Side-chain substitutions in a minibinder against a Ruminococcus protein

The target is a DUF6673 domain-containing protein from Ruminococcus.

Target sequence: MIQEDLTKWEINGTTLVLDIDDIGDLERYERAFQQMGEAAKQIPKDGTASEITRAYCTTFYSMYDCIFGDGTAEKIHQKKYSAAECETVYASFLAFVSAQRTARDAARAQIARYLPQNRAQRRRQK

Starting minibinder sequence: FEVSLPELLGNIEELYENGRITPEEAMFLYFVALYNYLQYEETGDERYKRIYELVVKKVEEIMQ

The predicted pose of the binder on its target:
Amino acid sequence: MIQEDLTKWEINGTTLVLDIDDIGDLERYERAFQQMGEAAKQIPKDGTASEITRAYCTTFYSMYDCIFGDGTAEKIHQKKYSAAECETVYASFLAFVSAQRTARDAARAQIARYLPQNRAQRRRQK
Amino acid sequence: FEVSLPELLGNIEELYENGRITPEEAMFLYFVALYNYLQYEETGDERYKRIYELVVKKVEEIMQ
């Protein structure tokens, strides 16, 4: 009911905080993105299925540790390397960030209703 | 594959650079495409190819 928790992500019994409007959180978020780009270069193209899966999962784990701090991925994933679990957890992360962004856009749309219309629109209305 | 991996990844990058998708969306599309491409090449399991093709389709839908 109350929107106080949009910066709190509840996942696998863990509560993590990310505010995309906070400069410190945004900088860590952006660094995590750069780190994931580098990790793509390290996925073994000629690796076994298990090697590919480990590298894939490690990429997501490094992202969470960069954003939320060392040890975060271990809390979320309990030392498992499951591609399906990694994708499920990441989809939850996407929904969390998207909900925060959507609420911000809705608030901005409400504020826009109270702003003056531009002069071009007034002229067309005559 | 009708769309090569380099072409697909390039299209994802273009969407991100143009502000059409967020960084987290770009990363997900990128890594899901790459993972499933590599696993299909390694195992031959058609489920990986199907997922790769879903990413291709999603990217095409966003580009329209």

All structures and effects on binding described here are predicted by computation, and none has been measured.

1. The first variant changes glutamate 24 to aspartate in the binder's second helix. Glu24 forms a salt bridge with the target's Arg101, hydrogen-bonds to Tyr29, makes a backbone hydrogen bond with Tyr90, and lies against Leu94 and Val97. With this substitution, the binder is predicted to hold the target about as tightly as its parent, the best design so far. Asp24 keeps the polar contacts and Leu94, and trades Val97 for Phe33, which suggests that a shorter acid can do the same work. Glutamate is retained.

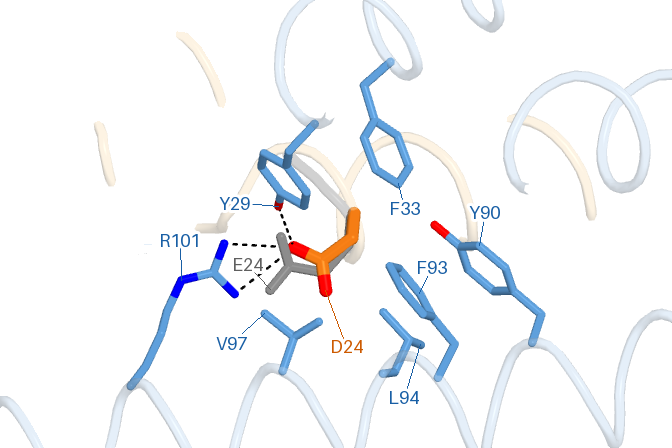
Glutamate 24 to aspartate near target Tyr29, Tyr90 and Arg101, with the old side chain in gray, the new one in orange and target residues in blue. Only one of the repeated predictions is pictured each time, with dashes for its possible hydrogen bonds; the description keeps to bonds found in a majority of the models.

2. Further along that helix, the binder's Leu38 rests against the target's Lys45 and Ile52. Were the binder to change leucine 38 to tryptophan, the expected result would be weaker binding. The tryptophan cannot be placed reliably in the model, so no particular contact explains the loss, although the indole may simply be too bulky. Leucine stays.

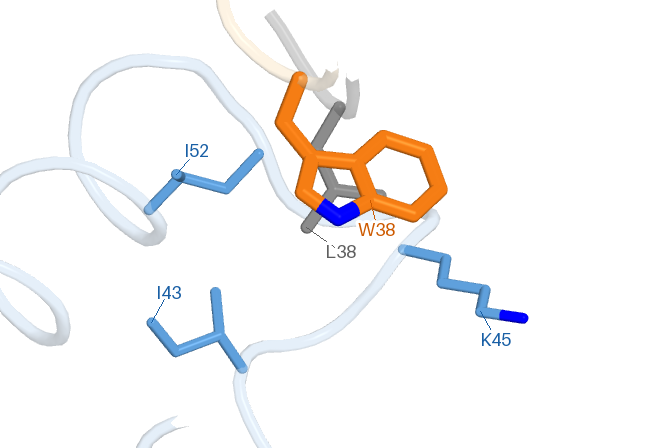
Leucine 38 to tryptophan, with target Ile43, Lys45 and Ile52.

3. The next substitution is glutamine 39 to methionine, also in the second helix. Gln39 touches the target's Ala49 and Ile52, and hydrogen-bonds to Thr53 and the backbone of Ala49. Here the substitution raises predicted binding. Met39 gives up the hydrogen bonds but still meets Ala49 and Ile52. A nonpolar side chain probably suits these neighbours better than an amide, whose hydrogen bonds may not repay the cost of shedding water. This variant becomes the parent.

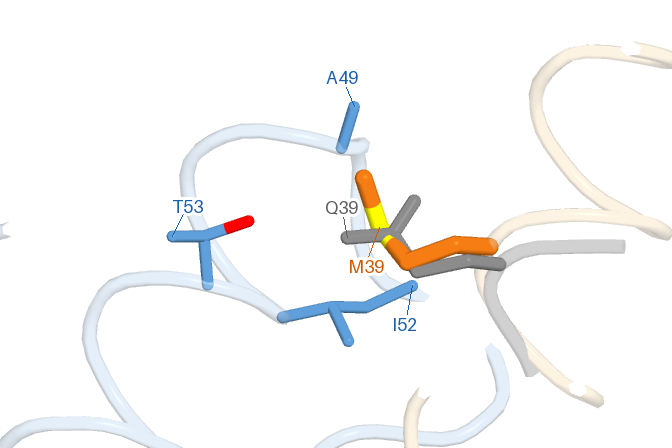
Glutamine 39 to methionine, with target Ala49, Ile52 and Thr53.

4. The binder's Glu42, a helical turn further on, lies against the target's Thr48 and Ala49. After the change of glutamate 42 to glycine, the computed affinity is essentially the same. Glycine makes no lasting contact with the target, so the glutamate's packing appears to contribute little. The parent is kept.

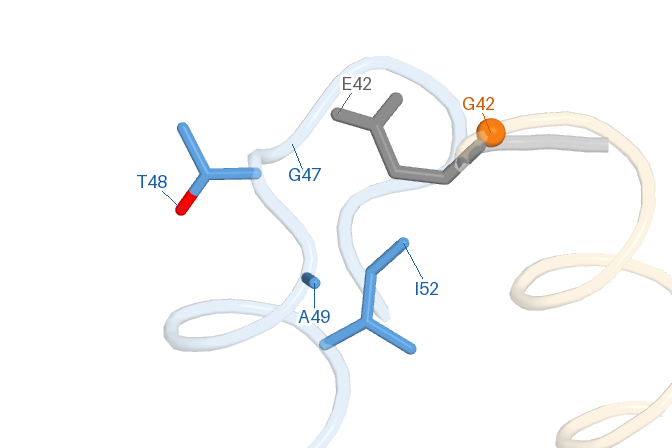
Glutamate 42 to glycine, beside target Gly47, Thr48, Ala49 and Ile52.

5. This variant changes tyrosine 35 to valine in the second helix. Tyr35 sits among the target's Ile52, Thr53, Tyr56 and Ala83, and hydrogen-bonds to Thr53. The resulting binder is predicted to hold the target more loosely. Val35 reaches only Tyr56, and the binder's Leu38 also loses contact with target Ile52. The small, branched side chain seems unable to span the space that tyrosine fills, and it is not carried forward.

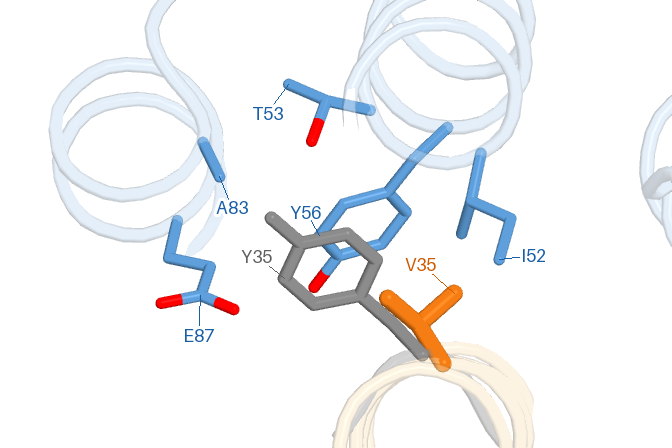
Tyrosine 35 to valine, among target Ile52, Thr53, Tyr56 and Ala83.

6. Gly19 lies in the loop preceding the binder's second helix and has no stable contact with the target. Changing glycine 19 to lysine would be expected to leave binding much as it is. Lys19 likewise finds no steady partner, which is presumably why the added charge matters little. The parent keeps glycine.

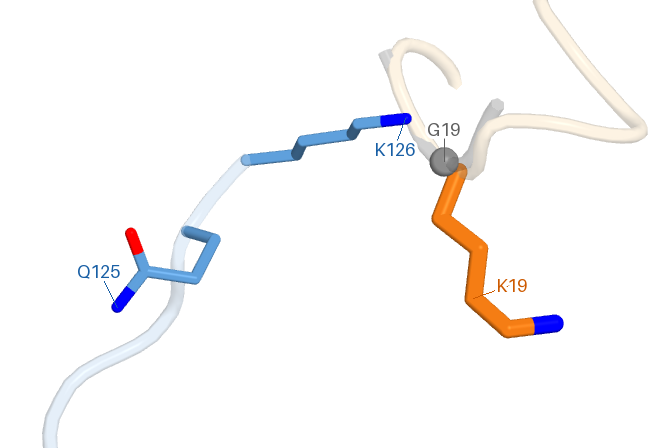
Glycine 19 to lysine, with target Gln125 and Lys126.

7. Changing tyrosine 35 to leucine replaces the binder side chain that touches target Ile52, Tyr56 and Ala83 and hydrogen-bonds to Thr53. Here the substitution lowers modelled binding. Leucine is longer than valine, yet it too meets only Tyr56. Hydrophobic character alone therefore seems insufficient without tyrosine's reach or its hydroxyl group, and Tyr35 remains.

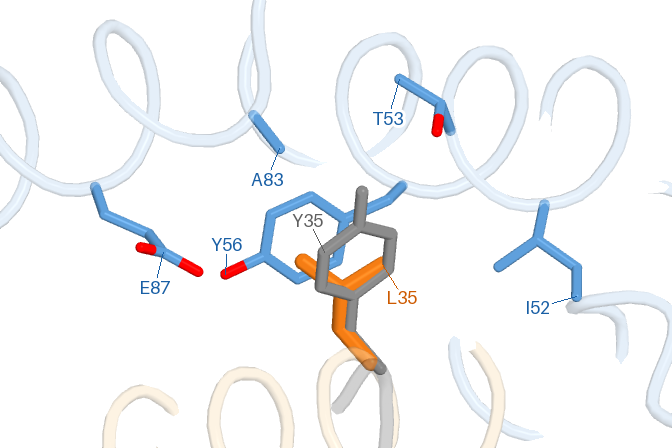
Tyrosine 35 to leucine, among target Ile52, Thr53, Tyr56 and Ala83.

8. In the binder's first helix, Glu14 makes no persistent contact with the target. After the change of glutamate 14 to asparagine, the predicted affinity is about equal to the parent's. Asn14 also stays off the interface, which likely accounts for the tolerance. Elsewhere, the binder's Glu24 picks up contact with target Val97, without evident benefit. The substitution is not adopted.

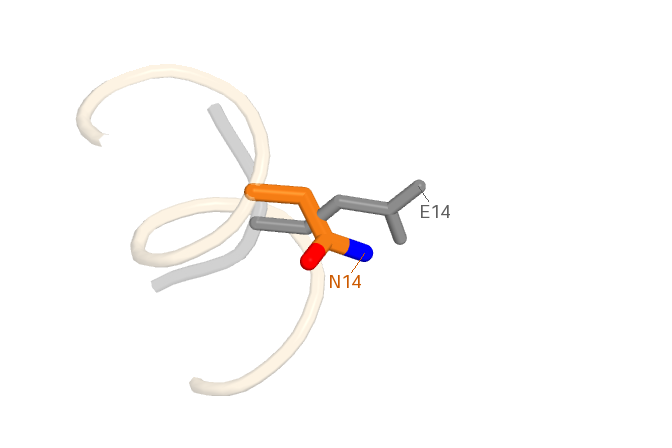
Glutamate 14 to asparagine, with no target residue close enough to be drawn.

9. Another variant changes tyrosine 35 to histidine, exchanging the binder ring that lies against target Ile52, Thr53, Tyr56 and Ala83 for an imidazole. This binder is computed to engage the target less tightly. His35 retains only Tyr56 and lacks the hydrogen bond to Thr53, while the binder's Glu24 gains packing against target Tyr29. Although aromatic and able to hydrogen-bond, histidine is probably too short to stand in for tyrosine. The parent is unchanged.

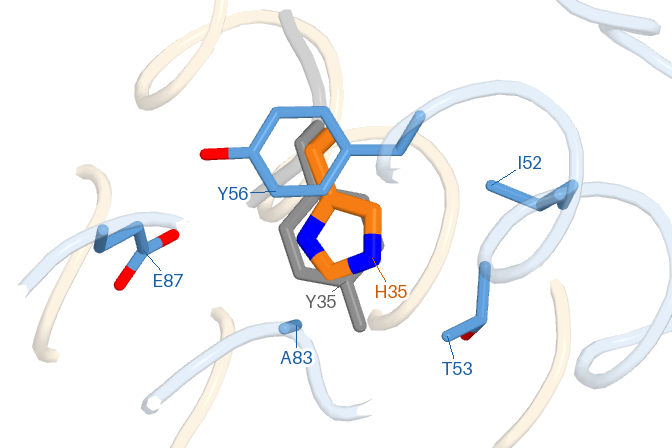
Tyrosine 35 to histidine, among target Ile52, Thr53, Tyr56 and Ala83.

10. In the parent, Glu24 lies against the target's Phe33 and Leu94, with hydrogen bonds to Tyr29 and Tyr90 and a salt bridge to Arg101. Were the binder to change glutamate 24 to histidine, the predicted result would be reduced binding. His24 hydrogen-bonds with Tyr90 and the backbone of Tyr29 and touches target Tyr29, Met63 and Phe93, while the binder's Pro23 settles against Phe33. The salt bridge, however, is gone. Since aspartate preserves both that bridge and predicted binding, the negative charge is probably what matters. Glu24 stays.

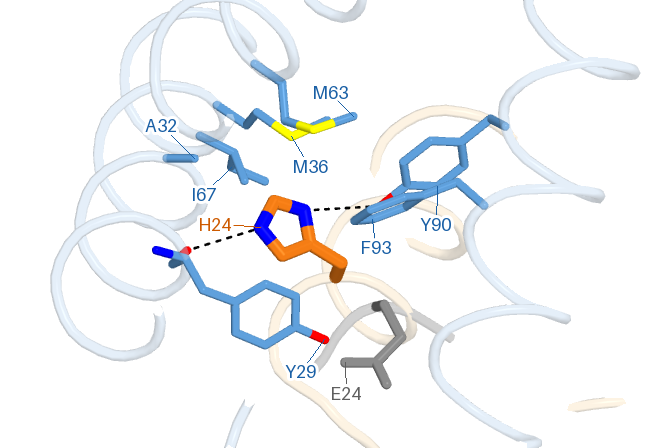
Glutamate 24 to histidine, with target Tyr29, Met63, Tyr90 and Phe93.

11. The next substitution is phenylalanine 31 to leucine, midway along the binder's second helix. Phe31 contacts the target's Met36, Ala40, Ile43, Tyr56 and Thr59. Here the substitution raises predicted binding by a large margin. Leu31 lies against Ala40 and, newly, Phe60. The shorter list of partners does not by itself explain so large a gain, but leucine may fit this mostly nonpolar site with less strain than a broad, rigid ring. This variant, carrying Leu31 and Met39, becomes the parent.

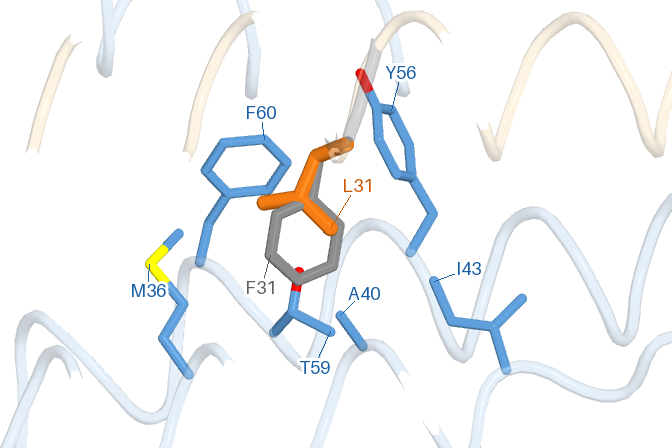
Phenylalanine 31 to leucine, among target Met36, Ala40, Ile43, Tyr56, Thr59 and Phe60.

12. The binder's Met39 rests on the target's Ala49 and Ile52. After the change of methionine 39 to phenylalanine, the modelled affinity is lower. Phe39 meets the same residues, but the binder's Glu42 parts from target Thr48 and Ala49, while its Thr22 gains contact with Arg101. Because the Glu42 side chain appears dispensable, its lost contacts may be a sign that the ring crowds this end of the interface rather than the cause of the decline. Methionine is retained.

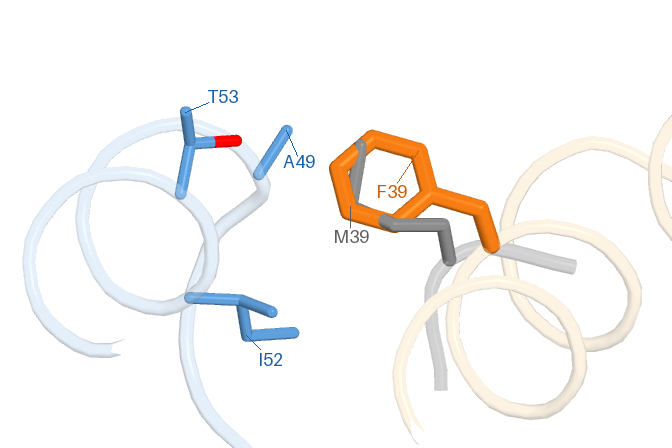
Methionine 39 to phenylalanine, with target Ala49, Ile52 and Thr53.

13. This variant changes proline 23 to aspartate at the start of the second helix, where Pro23 only grazes the target's Phe33 and Arg101. It is predicted to bind much as the parent does. Asp23 merely brushes Phe33 and forms no salt bridge with Arg101, so one marginal contact apparently replaces another. The parent is kept.

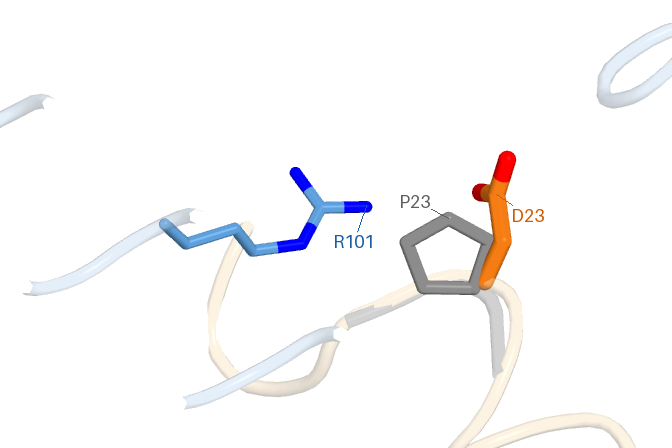
Proline 23 to aspartate, with target Arg101.

14. The change of tyrosine 35 to leucine recurs, now in a parent carrying Leu31. Tyr35 still touches target Ile52, Tyr56 and Ala83 and hydrogen-bonds to Thr53. Were this binder to take on the substitution, the expected result would be weaker binding. Leu35 again reaches only Tyr56, suggesting that the change at position 31 does not relieve the need for tyrosine's wider contacts. Tyr35 stays.

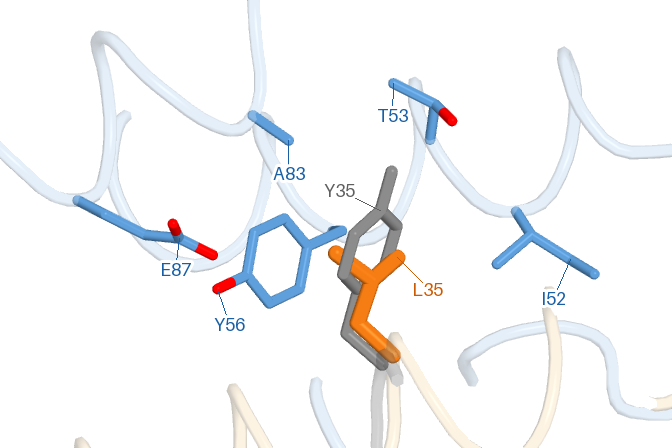
Tyrosine 35 to leucine, with target Ile52, Thr53, Tyr56, Ala83 and Glu87.

15. Changing methionine 39 to leucine alters the binder side chain that covers target Ala49 and Ile52. Here the substitution keeps computed binding roughly steady. Leu39 preserves this packing. Taken with glutamine and phenylalanine, the result suggests a preference for a medium-sized aliphatic side chain, with no special need for sulfur. Met39 remains in the parent.

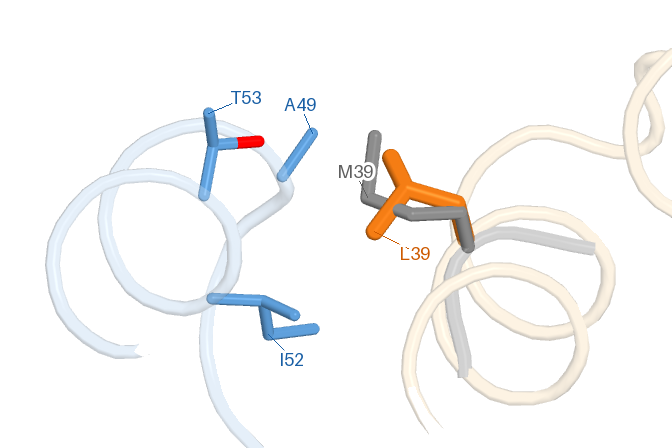
Methionine 39 to leucine, with target Ala49, Ile52 and Thr53.

16. The binder's Pro23 makes only glancing contact with the target's Phe33 and Arg101. After the change of proline 23 to isoleucine, the predicted affinity is higher. Ile23 rests against Phe33, probably burying aromatic surface that neither proline nor aspartate covers well. The substitution is carried forward.

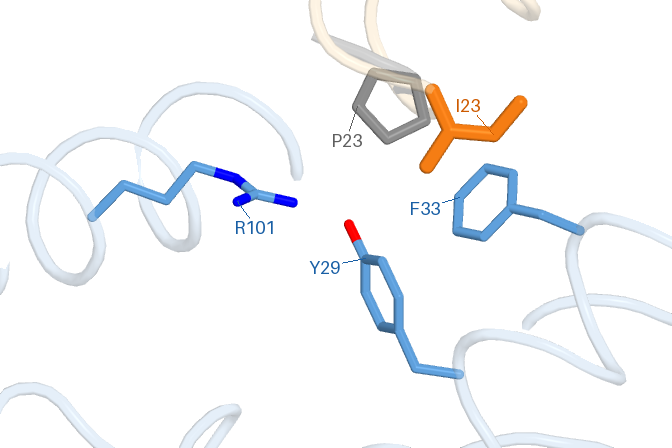
Proline 23 to isoleucine, with target Tyr29, Phe33 and Arg101.

The best design overall combines proline 23 to isoleucine, phenylalanine 31 to leucine and glutamine 39 to methionine. It is predicted to bind far better than the starting design, and its interface is modelled with confidence.

Final minibinder sequence: FEVSLPELLGNIEELYENGRITIEEAMFLYLVALYNYLMYEETGDERYKRIYELVVKKVEEIMQ

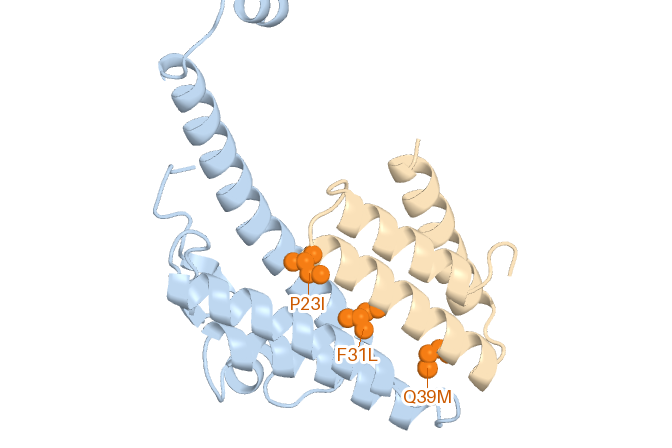
The whole final complex, with the target in pale blue, the binder in pale orange and the side chains that differ from the start as orange spheres.

The predictions favor a binder that presents a largely nonpolar helical face, with polar groups at specific points. On the binder, they favor isoleucine at position 23 against target Phe33, and methionine or leucine at 39 against Ala49 and Ile52. Leucine is strongly preferred to phenylalanine at 31, where in the final design it meets target Met36, Ala40, Tyr56, Thr59 and Phe60. Position 24 is best served by glutamate or aspartate paired with target Arg101, and position 35 by tyrosine, although no variant separates the contribution of its ring from that of its hydrogen bond to Thr53.

The binder's Thr22, Met27, Phe28 and Tyr30 also contact the target, but their preferences are untested. Positions 14, 19 and 42 are indifferent to the substitutions tried. The predictions disfavor shorter side chains at 35, histidine in place of the acid at 24, glutamine or phenylalanine at 39, and tryptophan in place of leucine at 38. Across this interface, they appear to reward a side chain's fit to its site more than added bulk or additional hydrogen bonds.